Q: The target is the GAF domain of bovine cGMP-dependent 3',5'-cyclic phosphodiesterase.

Target sequence: DASSLQLKVLQYLQQETQASRCCLLLVSEDNLQLSCKVIGDKVLEEEISFPLTTGRLGQVVEDKKSIQLKDLTSEDMQQLQSMLGCEVQAMLCVPVISRATDQVVALACAFNKLGGDLFTDQDEHVIQHCFHYTSTVL

Starting minibinder: PSLSEIKAGVVEDMLGIIAARLERRRASRSRGERERLRDEIRTLAEGGLELFAESEDAVRRLRAALAQIN

Computed backbone of the complex, before any changes:
């Protein structure tokens, strides 16, 4: 079950990066929307969707470079905080790239590292590693 | 749950998905479907080997899956 695997991988990442929450934001086929079905330890009954067309999150899809909290626009921040239901004090957003198409298919995000620290390059590596190989079941 | 328990759960889910795809591939007469399933199994199994290299049981089971798609 791909949803169960995705949930457990996100839980694994929460432990490894010390994030309070992780989620997977799926990029729609037309590259116009992000949707989230899994946040932290639960699968949502209804996907939460929001437009990809503005802000820094859209740029991650194009330039394939990870970003941190300081890179977000106010609009990006408002959308993410609304989705999470809490204030975002730290973030690492890593593009998940399909091996078959070389396109970004999802953004893997970690939020609010324990102890108030910023996410590190090692955190980015862990996230990249985990989702690079599971992208075929997204 | 502890980190060890989470990792074990990820391994079992990954192996379950691989097993289901192996069964479907064995039953399929479609060349395209068989090739697509082979690619998915390979990607998952190779990823599992990298993520869980320290688990002798996981490595053994993942390699057995790869041997079935040669």
């Amino acid at each position: 079950d791909a949803s169960s695997l995705q949930l457990k991988v996100l839980q694994y990442l929460q432990q490894e990066t010390q994030a309070s929450r992780c989620c997977l934001l799926l990029v729609s086929e037309d590259n116009l929307q992000l949707s989230c079905k899994v946040i932290g330890d639960k699968v949502l009954e209804e996907e939460i969707s929001f437009p990809l067309t503005t802000g820094r999150l859209g740029q991650v899809v194009e330039d394939k470079k990870s970003i941190q909290l300081k890179d977000l626009t106010s609009e990006d921040m408002q959308q993410l905080q609304s989705m999470l239901g809490c204030e975002v004090q730290a973030m690492l957003c890593v593009p998940v790239i399909s091996r078959a198409t070389d396109q970004v298919v999802a953004l893997a995000c970690a939020f609010n590292k324990l102890g108030g620290d910023l996410f590190t390059d090692q955190d980015e590596h862990v996230i990249q590693h985990c989702f690079h190989y599971t992208s075929t079941v997204l | 749950p502890s980190l060890s328990e989470i990792k074990a759960g990820v391994v079992e889910d990954m192996l379950g998905i691989i097993a289901a795809r192996l069964e479907r591939r064995r039953a399929s007469r479609s060349r395209g479907e068989r090739e697509r399933l082979r690619d998915e199994i390979r990607t998952l199994a190779e990823g599992g080997l990298e993520l869980f290299a320290e688990s002798e049981d996981a490595v053994r089971r993942l390699r057995a899956a790869l041997a079935q798609i040669n």

All structures here are modeled, and every effect on binding is predicted rather than measured.

What do the binder replacements L3K, K7F and E50M do in the first round?

A: They are predicted to impair binding. Originally, binder L3 and K7 lie against target Y12, L3 also meets target Q15, and binder E50 hydrogen-bonds to target Y133. The variant cannot be placed reliably, so its contacts are unknown and no single replacement can be blamed.

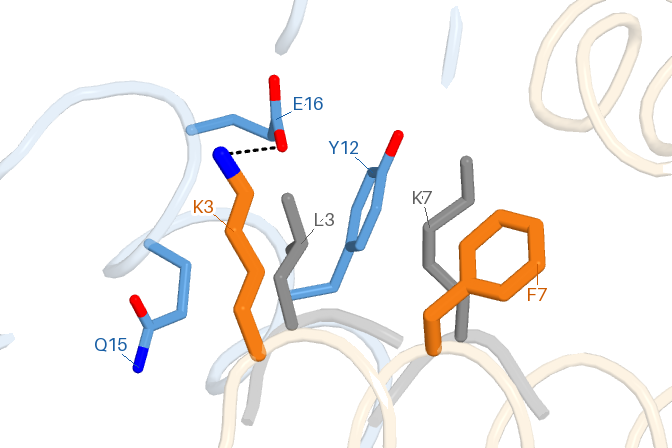
L3K and K7F near target Y12, Q15 and E16, with old side chains gray, new ones orange and target residues blue. Throughout, dashed lines are the polar contacts of just the one model drawn; some don't hold up in repeat predictions, and the text doesn't count them.

Q: What about R21M on the starting design?

A: The predicted effect is neutral. Binder R21 only grazes target V137, so there may be little to lose, though the methionine variant's placement is uncertain. The starting design remains the current lead.

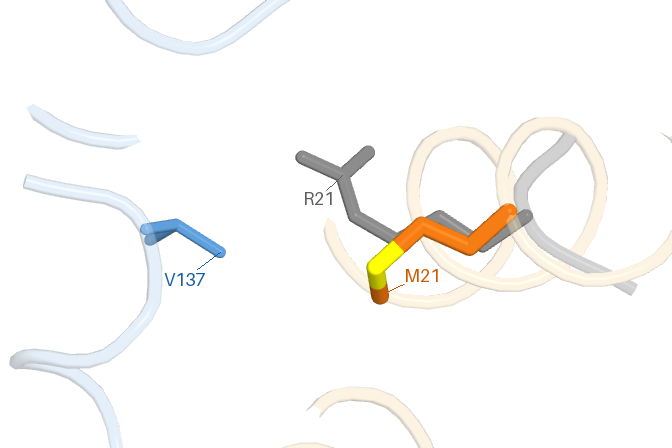
R21M beside target V137.

Q: And L51N?

A: The calculation disfavors it. Binder L51 rests against target H129 and C130. No dependable arrangement emerges with asparagine, but a polar amide plausibly substitutes poorly for that hydrophobic packing.

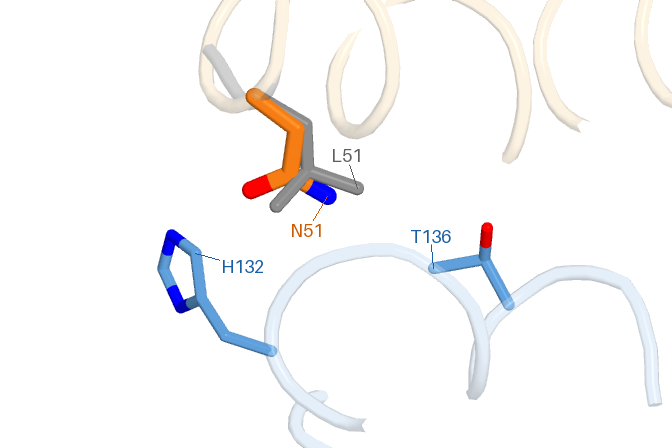
L51N with target H132 and T136, the old binder overlaid on the new pose.

Q: How do L3Y, I6Y and I17F fare together?

A: Predicted binding is about unchanged, and they are not kept. The binder shifts: Y3 and Y6 leave target Q15 and hydrogen-bond to target H129 and the C130 backbone, respectively, while F17 adds target A2 and V137. However, binder K7 loses target Y12, and binder V10 loses target K8 and V9, so gains may simply offset losses.

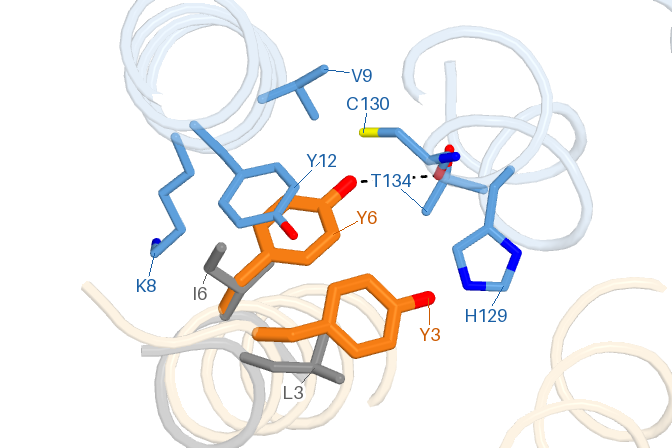
I6Y and L3Y near target V9, Y12, H129 and C130, the old binder overlaid on the new pose.

Q: What happens with D13K and E50L?

A: The pair is predicted to destabilize the complex. Binder D13 forms a salt bridge with target K8 and a hydrogen bond with target S4. Lysine could repel that K8, and leucine cannot reproduce binder E50's hydrogen bond to target Y133. Either might matter, but there is no trustworthy model of the new interface.

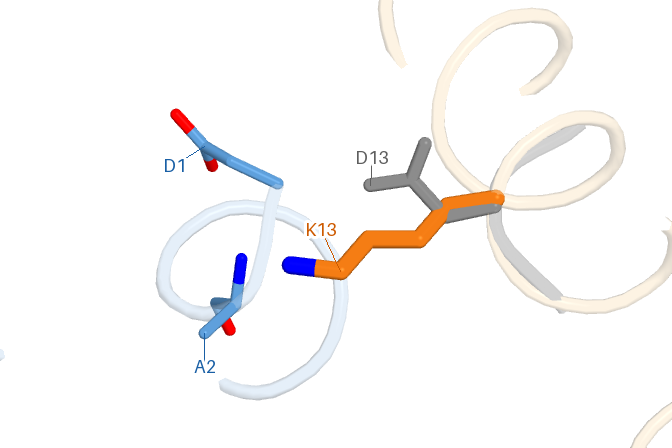
D13K with target D1 and A2, the old binder overlaid on the new pose.

Q: What comes of V10I with R31P?

A: The predicted effect is positive, and this becomes the current lead. Binder I10 keeps valine's contacts with target K8 and V9 and also reaches Y12, suggesting that the extra carbon fills available space. Binder position 31 has no consistent target contact before or after, though proline could act through the fold, so the credit cannot be divided.

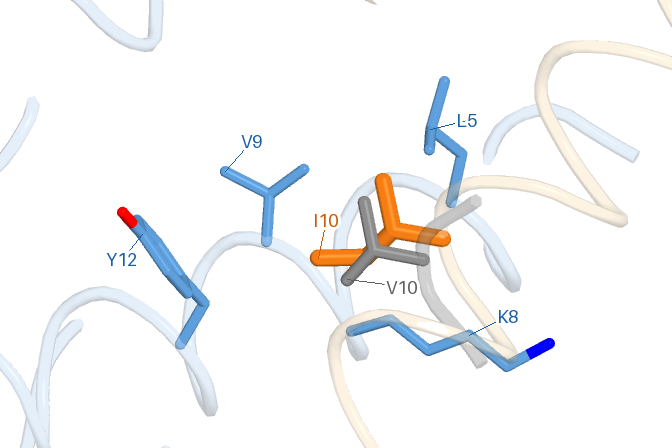
V10I among target L5, K8, V9 and Y12.

Q: And E46T?

A: It is slightly favored by the calculation and carried forward. Both glutamate and threonine, on the binder's second helix, merely brush target Y133, so the contacts do not explain the gain.

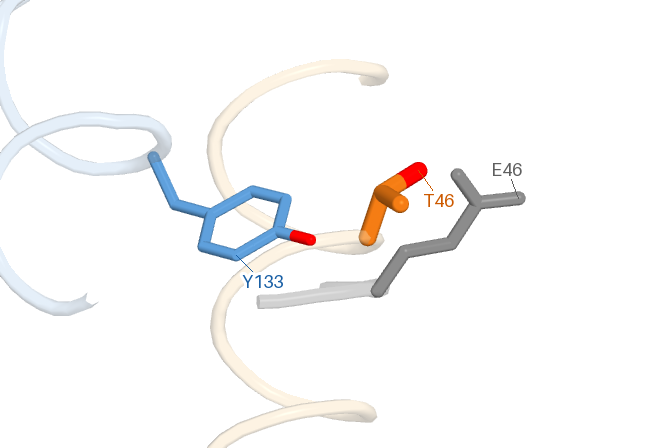
E46T beside target Y133.

Q: What does T43I do, a turn away?

A: The calculation is essentially indifferent, so T43 stays. Isoleucine preserves packing against target Y133 and T136 and adds R99, but the added contact brings no evident benefit.

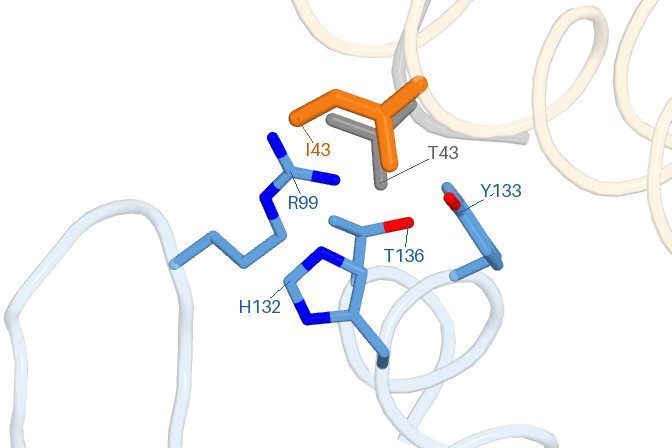
T43I with target R99, H132, Y133 and T136.

Q: How does the round with P1Y and R21I go?

A: They are predicted to impair binding severely. The backbone of binder P1 hydrogen-bonds to target Q15, while binder R21 skims target V137. The variant has no reliable placement, and those modest original contacts do not account for so large a loss.

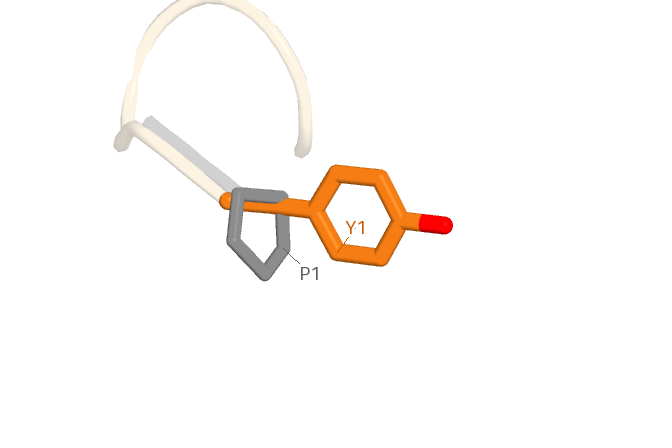
P1Y, with no target residue close enough to be drawn.

Q: What about L3H and T43L?

A: Their predicted effect is negative. Binder H3 retains target Y12 and gains a hydrogen bond to target E16. Binder position 43 trades target Y133 and T136 for A100 and a backbone hydrogen bond to R99, and binder M14 loses target L5. The new hydrogen bonds may not repay the lost packing.

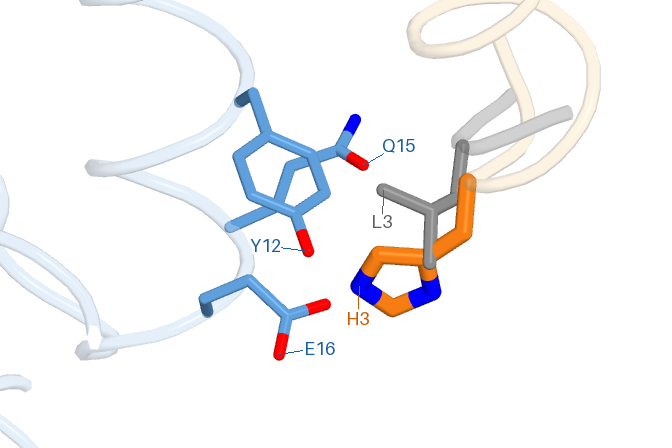
L3H near target Y12, Q15 and E16.

Q: And L22M, E40Q and T46S together?

A: This set is disfavored by the calculation. Before and after, binder position 22 has no lasting target contact, while 40 and 46 only graze target T136 and Y133, respectively. Some contacts even appear elsewhere, so the interface offers no clear explanation.

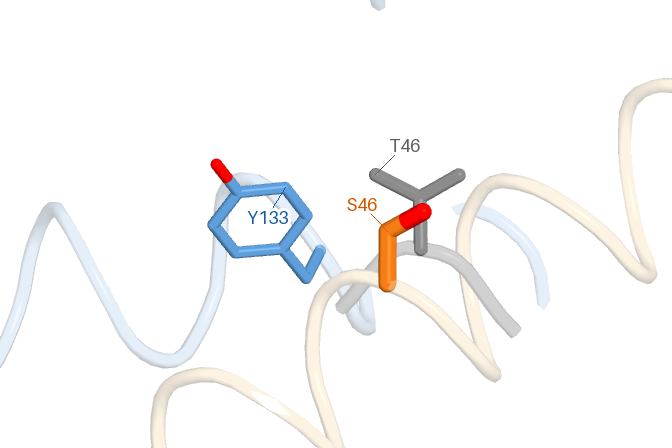
T46S beside target Y133.

Q: What follows from E40L and L44V?

A: They are predicted to destabilize the complex. Binder L44 spans target T136 and V137, whereas the shorter valine reaches only V137; position 40 stays peripheral. Binder D13 also loses a hydrogen bond to the target L5 backbone, and binder M14 its packing there. Reduced reach at 44 is a plausible cause, though not an isolated one.

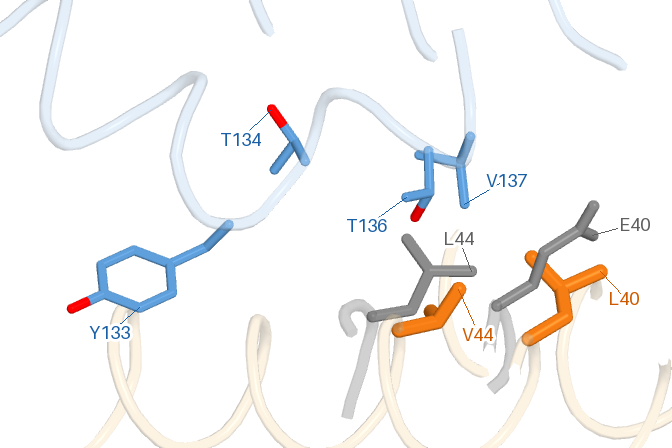
L44V and E40L with target Y133, T134, T136 and V137.

Q: How does T43S compare with the current lead?

A: The predicted effect is probably negative. Serine hydrogen-bonds to the backbone of target Y133 but gives up threonine's packing against target Y133 and T136. Since isoleucine keeps that packing and is tolerated, nonpolar contact with this patch may matter more than a hydroxyl.

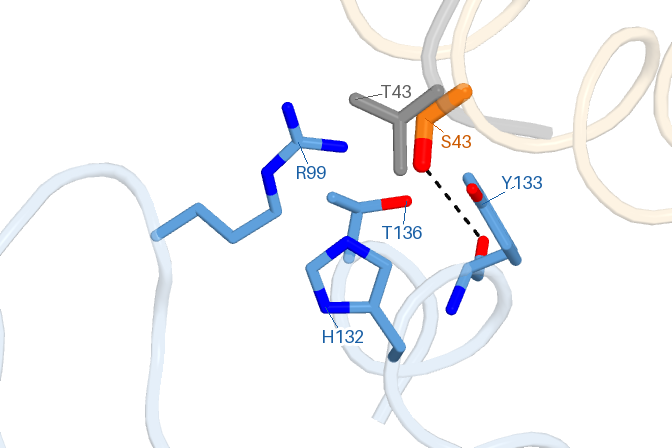
T43S with target R99, H132, Y133 and T136.

Q: What do T46I, L51I and V59R do?

A: They are predicted to improve binding greatly, and all enter the current lead. Binder I46 now sits against target Y133, which threonine hardly reaches. Binder I51 keeps target H129 and adds Y12 and Y133, bridging two target helices. Position 59, on the binder's third helix, has no regular target contact either way. Hydrophobic packing against the tyrosine rings is a likely reason, but the individual contributions are unresolved.

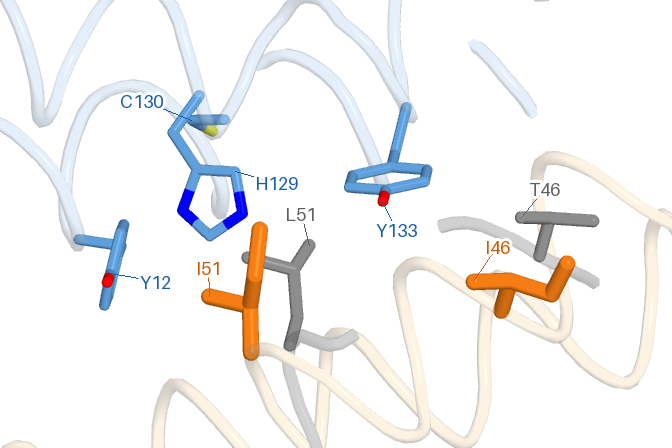
L51I and T46I among target Y12, H129, C130 and Y133.

Q: What about L3T with D13L?

A: Predicted binding hardly changes, and neither is kept. Binder L13 still lies against target S4, L5 and K8, without aspartate's salt bridge and hydrogen bonds. Binder T3 keeps target Y12 and forms hydrogen bonds with target Q15. Either the polar contacts at 13 are dispensable or other gains compensate.

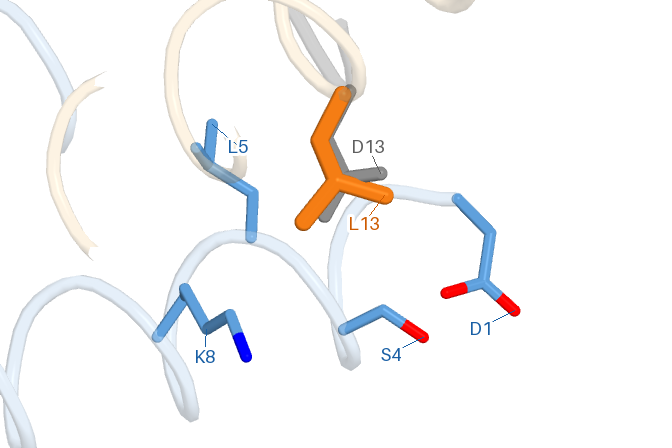
D13L with target D1, S4, L5 and K8.

Q: And K7V with D13L?

A: The calculation strongly disfavors this pair, and no convincing bound arrangement emerges. Since D13L is tolerated in the previous round, suspicion falls on K7V: valine may be too short to lie along target Y12 as lysine does. Still, L3T could have masked a cost of D13L.

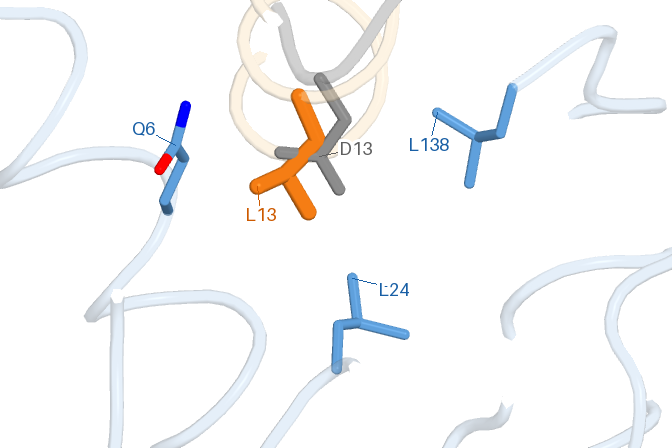
D13L with target Q6, L24 and L138, the old binder overlaid on the new pose.

Q: How do D13A, L44H and I51Y fare?

A: Their predicted effect is strongly negative. Binder A13 loses aspartate's polar contacts and scarcely reaches target L5. Binder H44 keeps target T136 but loses V137, and binder Y51 keeps target H129 and Y133 but loses Y12. Binder I10 and M14 also come away from target L5, so the damage may be spread across both helices.

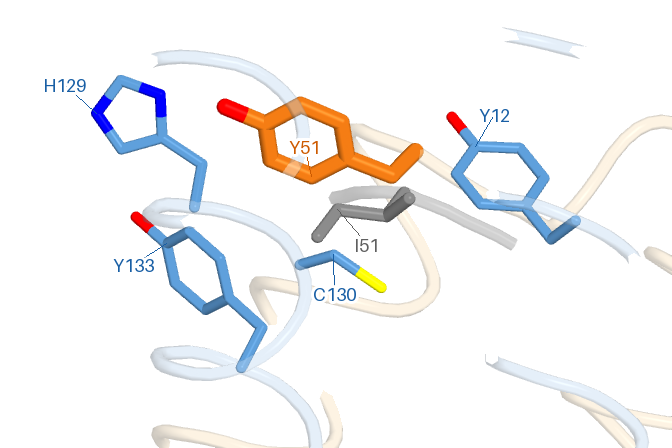
I51Y among target Y12, H129, C130 and Y133.

Q: Which design comes out best overall?

A: The one carrying V10I, R31P, E46I, L51I and V59R, which is predicted to bind far better than the start and has a confidently modeled interface.

Its sequence: PSLSEIKAGIVEDMLGIIAARLERRRASRSPGERERLRDEIRTLAIGGLEIFAESEDARRRLRAALAQIN

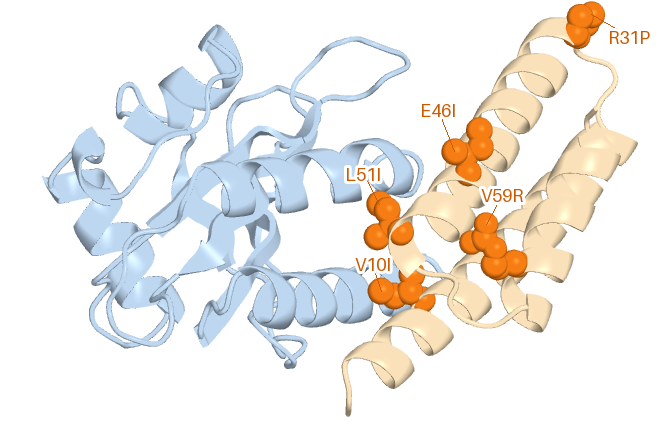
The whole final complex, with the target pale blue, the binder pale orange and side chains that differ from the start as orange spheres.

Q: What does this target want from a binder?

A: The predictions favor nonpolar packing around target Y12 and Y133. On the binder's first helix, L3, I6, I10 and the long chain of K7 surround target Y12, while M14 and I17 cover target L5. On the second, they favor isoleucine at 46 and 51, threonine or isoleucine at 43, and leucine at 44 to span target T136 and V137.

The favored design also keeps polar links, from binder E50 to target H129 and Y133 and from binder D13 to target S4 and K8, although leucine at 13 is tolerated alongside L3T.

The predictions argue against asparagine at binder position 51 and probably serine at 43. Evidence from combined replacements also cautions against replacing binder K7, L44 or E50, putting lysine or alanine at 13 or tyrosine at 51, and pairing P1Y with R21I. Extra hydrogen bonds bring no predicted gain here when they come at the expense of packing.